A phenylalanine on one strand of the target, a tail terminator protein from Actinomycetes, presents its aromatic ring to the binder, with a tyrosine and several arginines nearby. The binder is a 73-residue minibinder. All structures and effects described here come from computation, and none rests on a binding measurement.

Target sequence: MTFLPDVVEGLARLLDEHGVGTYRPDGVYAASETAITDTVMPEAPDRAIVLTAYPIDESAALTDTVLAVQVRTRAGPDPREVAALDDAVFAALHASGRLTLGTARITLIYRFSAGSLGADANGRQERTSNYRVRANRPHPHLD

Starting binder: MSLEERFERAERLFRDILEKNPDKLLSSDIEDFKFIVSRYRDYEESGDESVYSEVEESVESLEVMVYYFLDNQ

Modelled complex:
Amino acid sequence: MTFLPDVVEGLARLLDEHGVGTYRPDGVYAASETAITDTVMPEAPDRAIVLTAYPIDESAALTDTVLAVQVRTRAGPDPREVAALDDAVFAALHASGRLTLGTARITLIYRFSAGSLGADANGRQERTSNYRVRANRPHPHLD
Amino acid sequence: MSLEERFERAERLFRDILEKNPDKLLSSDIEDFKFIVSRYRDYEESGDESVYSEVEESVESLEVMVYYFLDNQ
Repeated sequence: MTFLPDVVEGLARLLDEHGVGTYRPDGVYAASETAITDTVMPEAPDRAIVLTAYPIDESAALTDTVLAVQVRTRAGPDPREVAALDDAVFAALHASGRLTLGTARITLIYRFSAGSLGADANGRQERTSNYRVRANRPHPHLD
Repeated sequence: MSLEERFERAERLFRDILEKNPDKLLSSDIEDFKFIVSRYRDYEESGDESVYSEVEESVESLEVMVYYFLDNQ
């Protein structure tokens, strides 16, 4: 269970380090920030990056895991704004490898698909991008 | 290099990995490959230009996957 939270938190912190958004573990964001959150699209601020991860393949013998990570982005009513946010996420994540995110060692990240989700009830434009994240865990007793 | 040439090269390289070094691939790698091939072939057959960007992204994803495996040999 700590593996998925570590990967999500690690990706959130990586995006924050690259200036793509702001990750706050307490979940409280200023209106001017781009919020990075786990699973739940927040009511505010308007600009958000939501990470949802689940495993799609595992090898227990090799400790290899492939995760599907959905990155859902939202911004204002101009669709060019959310597209730019999605592109910033892509620039930070796509073709990345050899990263350590908490207990997880990431060997490959690539975007598998992307598309528009249209506007929400308040006219804010959303996109989804779906990544594959290849990772393994260092074994704590063998390191 | 045309999209067709990019796809054919990437497909050929993946199939070579599958034939010669299949233990480097997980089931999900193979399923992603099959999905991309199916998407490209549907596009090729339909000629539907409205999905070109989506297909091009799929081809790029295959390229990234393949070069990862080649670089880690």

Initially, the binder's second helix holds target Phe112 with Asp32, Phe35 and Ile36, and reaches target Asp57 with Ser27 and Ser28. Its third helix runs along target Thr107, Leu108, Tyr110 and Arg111. Each trial alters the template, the best binder so far.

The first trial makes two changes to the binder, Glu45→Lys and Glu60→Ser, and the predicted outcome for binding is an improvement. Position 45, in the second helix, has no lasting target contact in either form. In the third helix, Glu60 only grazes target Phe90 and His94, whereas the shorter serine hydrogen-bonds to His94. That bond may help, although the two effects cannot be separated. Both substitutions enter the template.

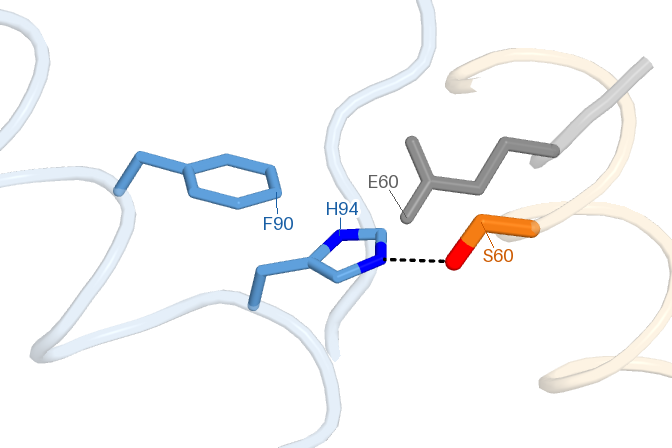
Glu60→Ser near target Phe90 and His94, with the old side chain gray, the new one orange and target residues blue. The close-ups each come from a single predicted structure, whose polar contacts are dashed; the text follows the consensus of the predictions, so the two can differ.

Glu57→Ile, in the third helix, is likely an improvement. The glutamate's salt bridge to target Arg111 gives way to packing against Arg111, Ser113 and Ala114. Binder Val64 shifts from target Ala95 to Leu108, and hydrogen bonds from binder Asp32 to Tyr110 and binder Ser61 to the Arg111 backbone disappear. Covering this strand with an uncharged side chain apparently outweighs those losses. Ile57 is retained.

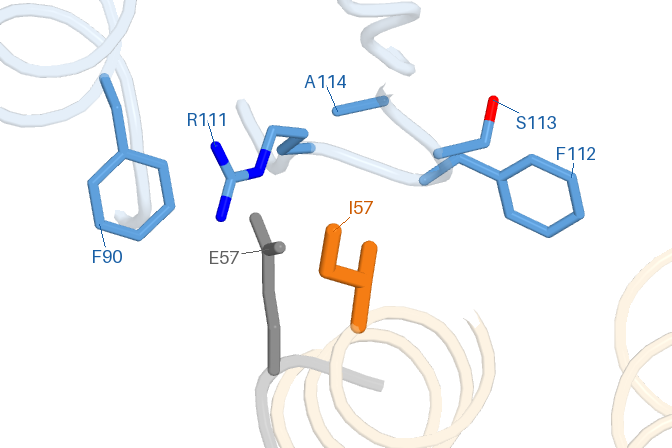
Glu57→Ile beside target Arg111, Ser113 and Ala114.

Against the target, Ser61→Ala makes for a better binder in the prediction. Both side chains rest on target Tyr110. With its hydrogen bond already gone, the serine hydroxyl probably offers little, while alanine is easier to bury and favors the helix. Ala61 is carried forward.

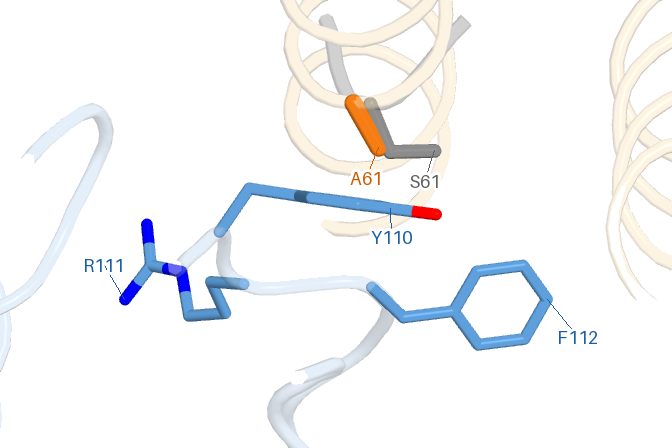
Ser61→Ala beside target Tyr110, Arg111 and Phe112.

The same position then receives Ala61→Ile, and the predicted outcome is a steep decline. Alanine sits against target Tyr110, but with isoleucine no reliable binding arrangement emerges. A bulky, branched side chain plausibly cannot fit between helix and strand. The template keeps alanine.

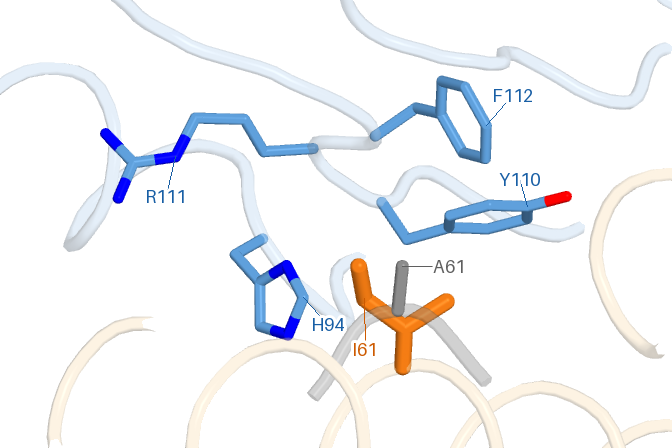
Ala61→Ile among target His94, Tyr110, Arg111 and Phe112.

Ile57→Thr with Met65→Leu, both in the third helix, is likely a wash. Threonine preserves the contacts with target Arg111 and Ser113, and leucine replaces methionine against target Tyr110. Similar shape at 57 and similar hydrophobicity at 65 may suffice. Neither is adopted.

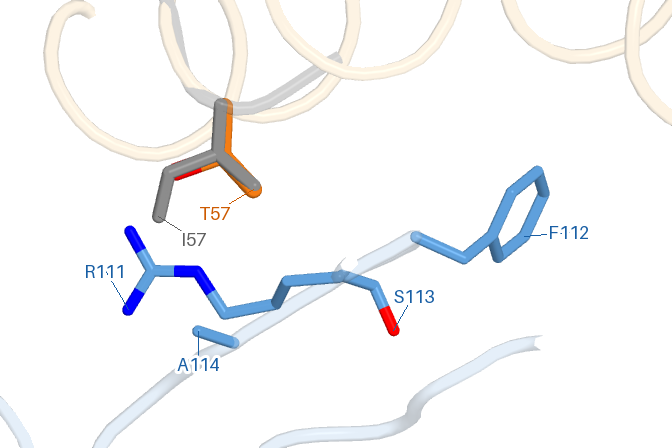
Ile57→Thr beside target Arg111, Phe112, Ser113 and Ala114.

Lys24→Leu, in the loop before the second helix, makes for a better predicted binder. Neither residue holds a persistent target contact at this stage, so the contacts do not explain the gain. Leu24 joins the template.

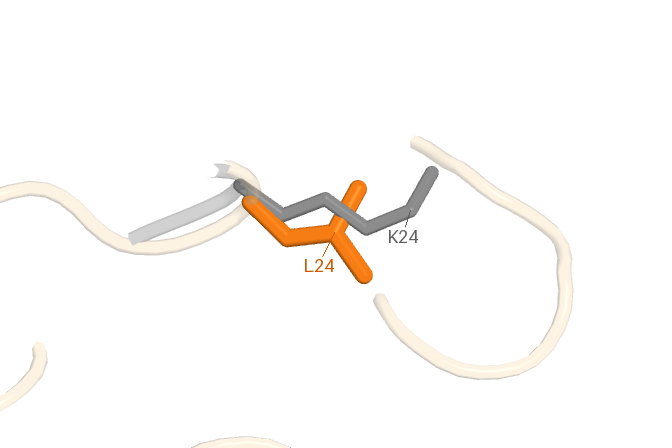
Lys24→Leu, with no target residue close enough to draw.

The next change is Tyr68→Thr, late in the third helix, and the computed outcome is a large decline. Tyrosine hydrogen-bonds to target Thr107 and lies across Thr107, Leu108 and Arg134, while threonine reaches only Leu108. New contacts from binder Leu26 to Arg134 and binder Asp32 to Tyr110 do not compensate. The ring and hydroxyl seem necessary to span this patch, and Tyr68 stays.

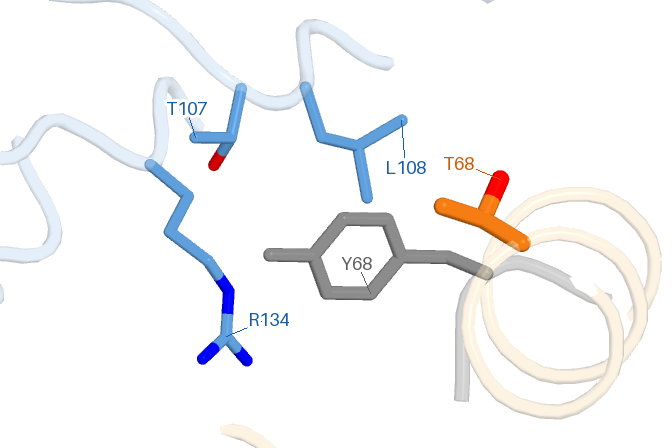
Tyr68→Thr near target Thr107, Leu108 and Arg134.

Ser58→Val with Phe69→Asp, both in the third helix, is likely a setback. Valine, like serine, merely brushes target Phe112. Aspartate forms a salt bridge with target Arg134 where the phenylalanine ring lay against it. Binder Ile57 and Ala61 gain contact with Phe112, but binder Leu26 leaves target Asp57. An exposed charge pair may be worth less than the ring's packing, though valine could also contribute. Both are discarded.

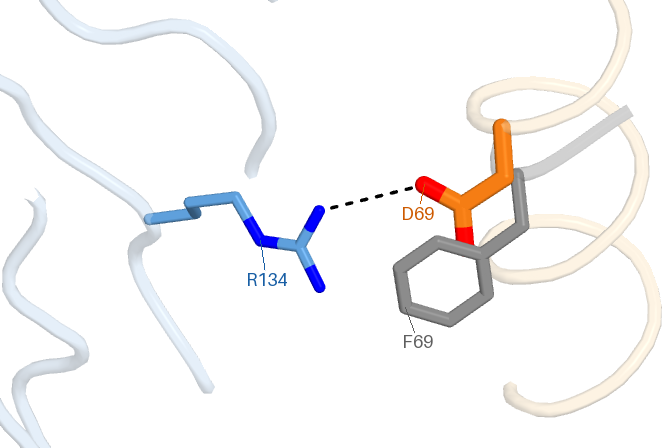
Phe69→Asp beside target Arg134.

Ser28→Asp, early in the second helix, makes for a worse binder in the model. Serine hydrogen-bonds to target Asp57 through both backbone and side chain. Aspartate touches target Ile56 and Asp57 but loses that bonding and brings negative charges together, a probable source of repulsion. Binder Leu26 also loses contact with Asp57. Ser28 remains.

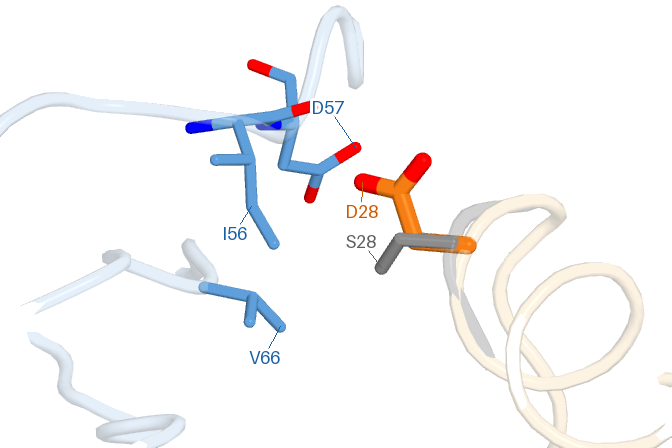
Ser28→Asp near target Ile56, Asp57 and Val66.

The neighboring position receives Ser27→Thr, and predicted binding is essentially unchanged. Both residues hydrogen-bond to target Asp57 through the backbone, so an extra side-chain methyl presumably matters little. The template keeps serine.

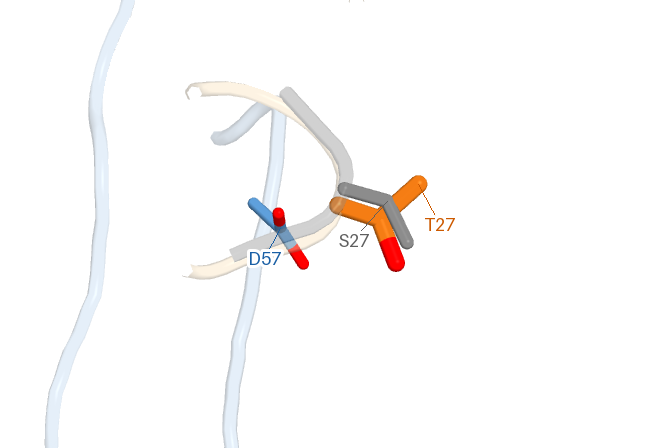
Ser27→Thr beside target Asp57.

Ser27→Pro with Phe35→Ile is likely neutral. Proline, which has no backbone NH, loses the hydrogen bond and only skims target Asp57. Isoleucine takes over the ring's contact with target Phe112. The bond from position 27 may be dispensable, unless the two effects cancel. Neither is carried forward.

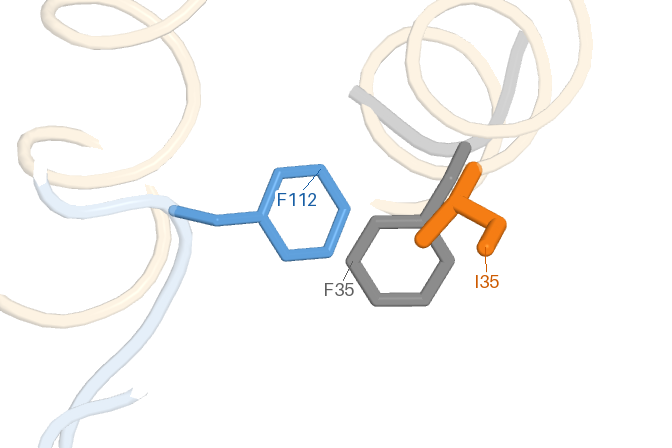
Phe35→Ile beside target Phe112.

Against the target, Phe35→Val leaves the binder about equal in predicted strength. The smaller valine still meets target Phe112, suggesting that nonpolar contact here need not be aromatic. Phe35 stays.

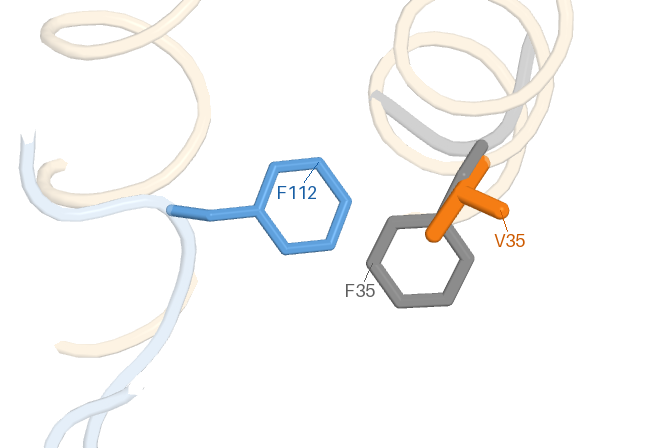
Phe35→Val beside target Phe112.

Two changes are made to the third helix, Ser58→Leu and Tyr67→Asp, and the expected outcome is an improvement. Leucine settles against target Phe112, which serine and the earlier valine hardly reach. Position 67 has no stable target contact before or after. Binder Ile57 also gains Phe112, while binder Leu26 and the Leu24 backbone engage target Arg134. Fuller enclosure of Phe112 is a plausible cause, but leucine is not tested alone. Both enter the template.

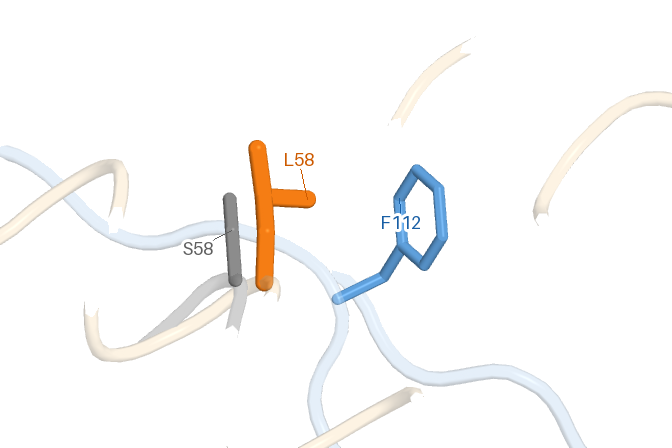
Ser58→Leu beside target Phe112.

Ser28→Asn with Tyr68→His is likely a major setback. The binder adopts a different pose. Asparagine keeps the bonding to target Asp57, adds a hydrogen bond to Arg132 and touches Val66. Histidine abandons target Thr107, Leu108 and Arg134 for Asn136. The earlier threonine result points toward the missing tyrosine, although asparagine may share responsibility. Neither is kept.

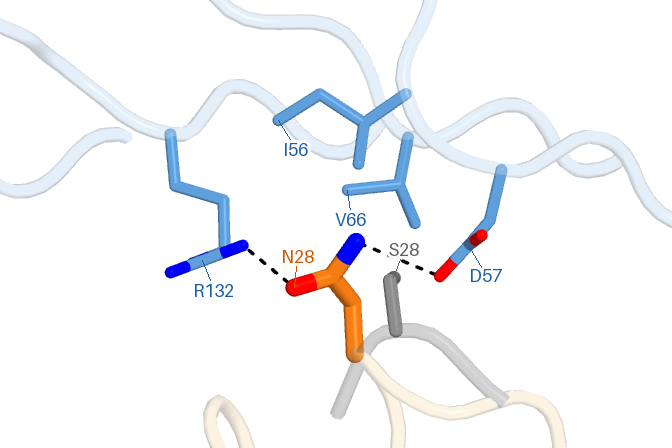
Ser28→Asn near target Ile56, Asp57, Val66 and Arg132.

Leu26→Arg, in the loop, makes for a worse predicted binder. Leucine nestles against target Asp57, Asp64 and Arg134. In an altered pose, arginine still touches Asp57, forms a salt bridge with Asp64 and hydrogen-bonds to its backbone, but also approaches the positive Arg134. This patch of mixed charge may suit a neutral side chain better. Leu26 is retained.

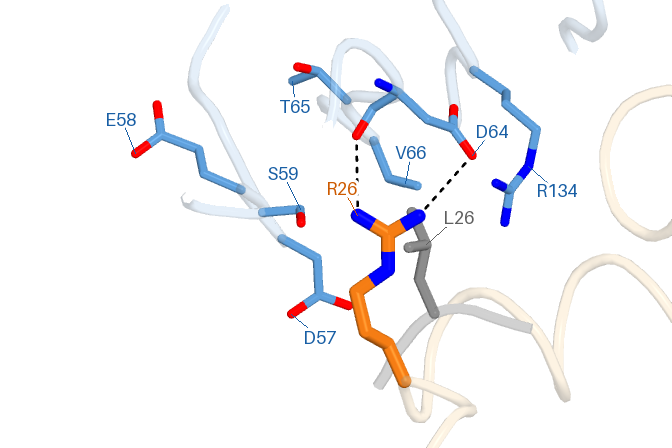
Leu26→Arg among target Asp57, Asp64 and Arg134.

Another change is made to the loop, Leu24→Asp, and the modelled outcome is a decline. Leucine's backbone hydrogen bond to target Arg134 is lost, leaving only a glancing contact. Since lysine also fares worse than leucine, an uncharged residue may position the loop better. The template keeps Leu24.

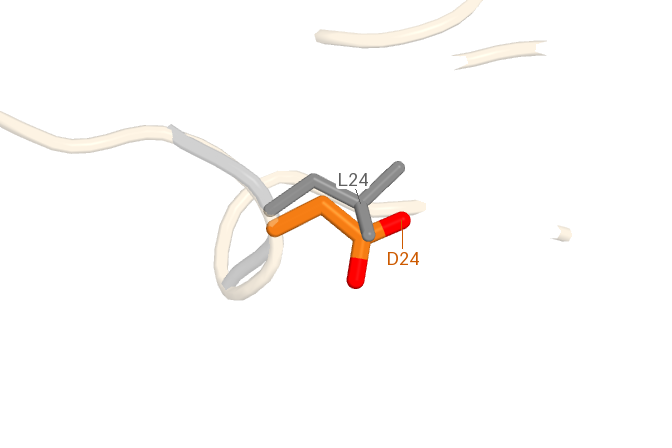
Leu24→Asp, with no target residue near enough to show.

Asp23→Glu with Ser27→Lys is likely a wash. Loop position 23 makes no sustained target contact either way. Lysine keeps the backbone hydrogen bond to target Asp57 without adding a salt bridge, consistent with the side chain mattering little. Neither is adopted.

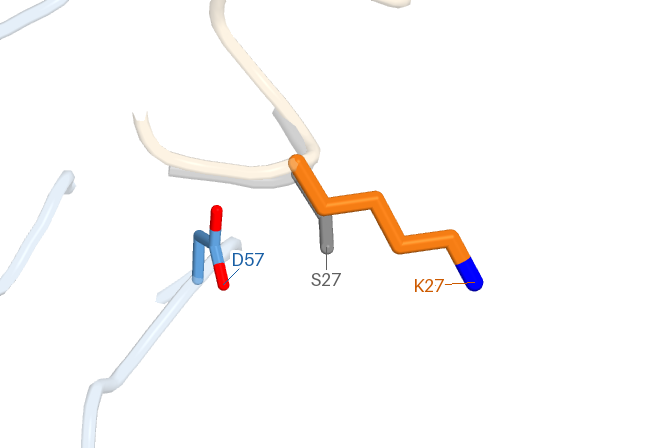
Ser27→Lys beside target Asp57.

The best design overall carries Lys24→Leu, Glu45→Lys, Glu57→Ile, Ser58→Leu, Glu60→Ser, Ser61→Ala and Tyr67→Asp. It is predicted to bind far better than the starting binder, with a confidently modelled interface.

Final binder: MSLEERFERAERLFRDILEKNPDLLLSSDIEDFKFIVSRYRDYEKSGDESVYSEVEILVSALEVMVDYFLDNQ

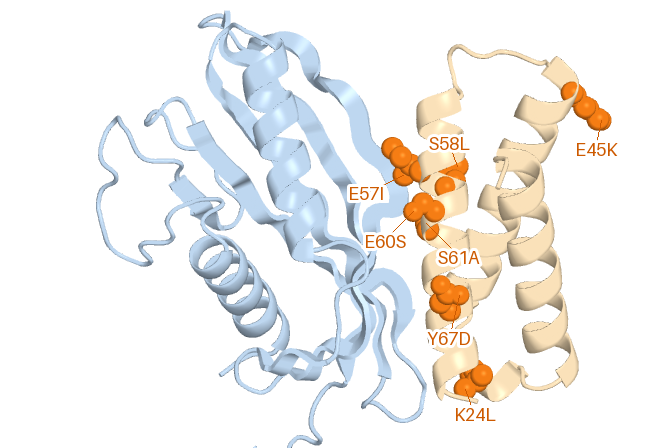
The final complex, with the target pale blue, the binder pale orange and side chains that differ from the start as orange spheres.

For this target, the predictions favor nonpolar binder residues around target Phe112, at positions 35, 36, 57 and 58, with latitude in size at 35. Along target Tyr110 they favor a small alanine at binder position 61, with hydrophobic residues at 64 and 65. Binder Tyr68, spanning target Thr107, Leu108 and Arg134, appears especially hard to replace, and the best design keeps Phe69 beside it and leucines at loop positions 24 and 26.

The favored polar contacts join binder Ser28 to target Asp57 and binder Ser60 to target His94. Binder Asp29 and Asp32 form salt bridges with target Arg134 and Arg132, though neither is varied, and position 27 appears tolerant. The predictions argue against bulk at 61, a shorter side chain at 68, an acid at 28 and charge at 24 or 26. They also caution against trading packing for a salt bridge, since the designs with one at 26, 57 or 69 each fare worse than their nonpolar counterparts.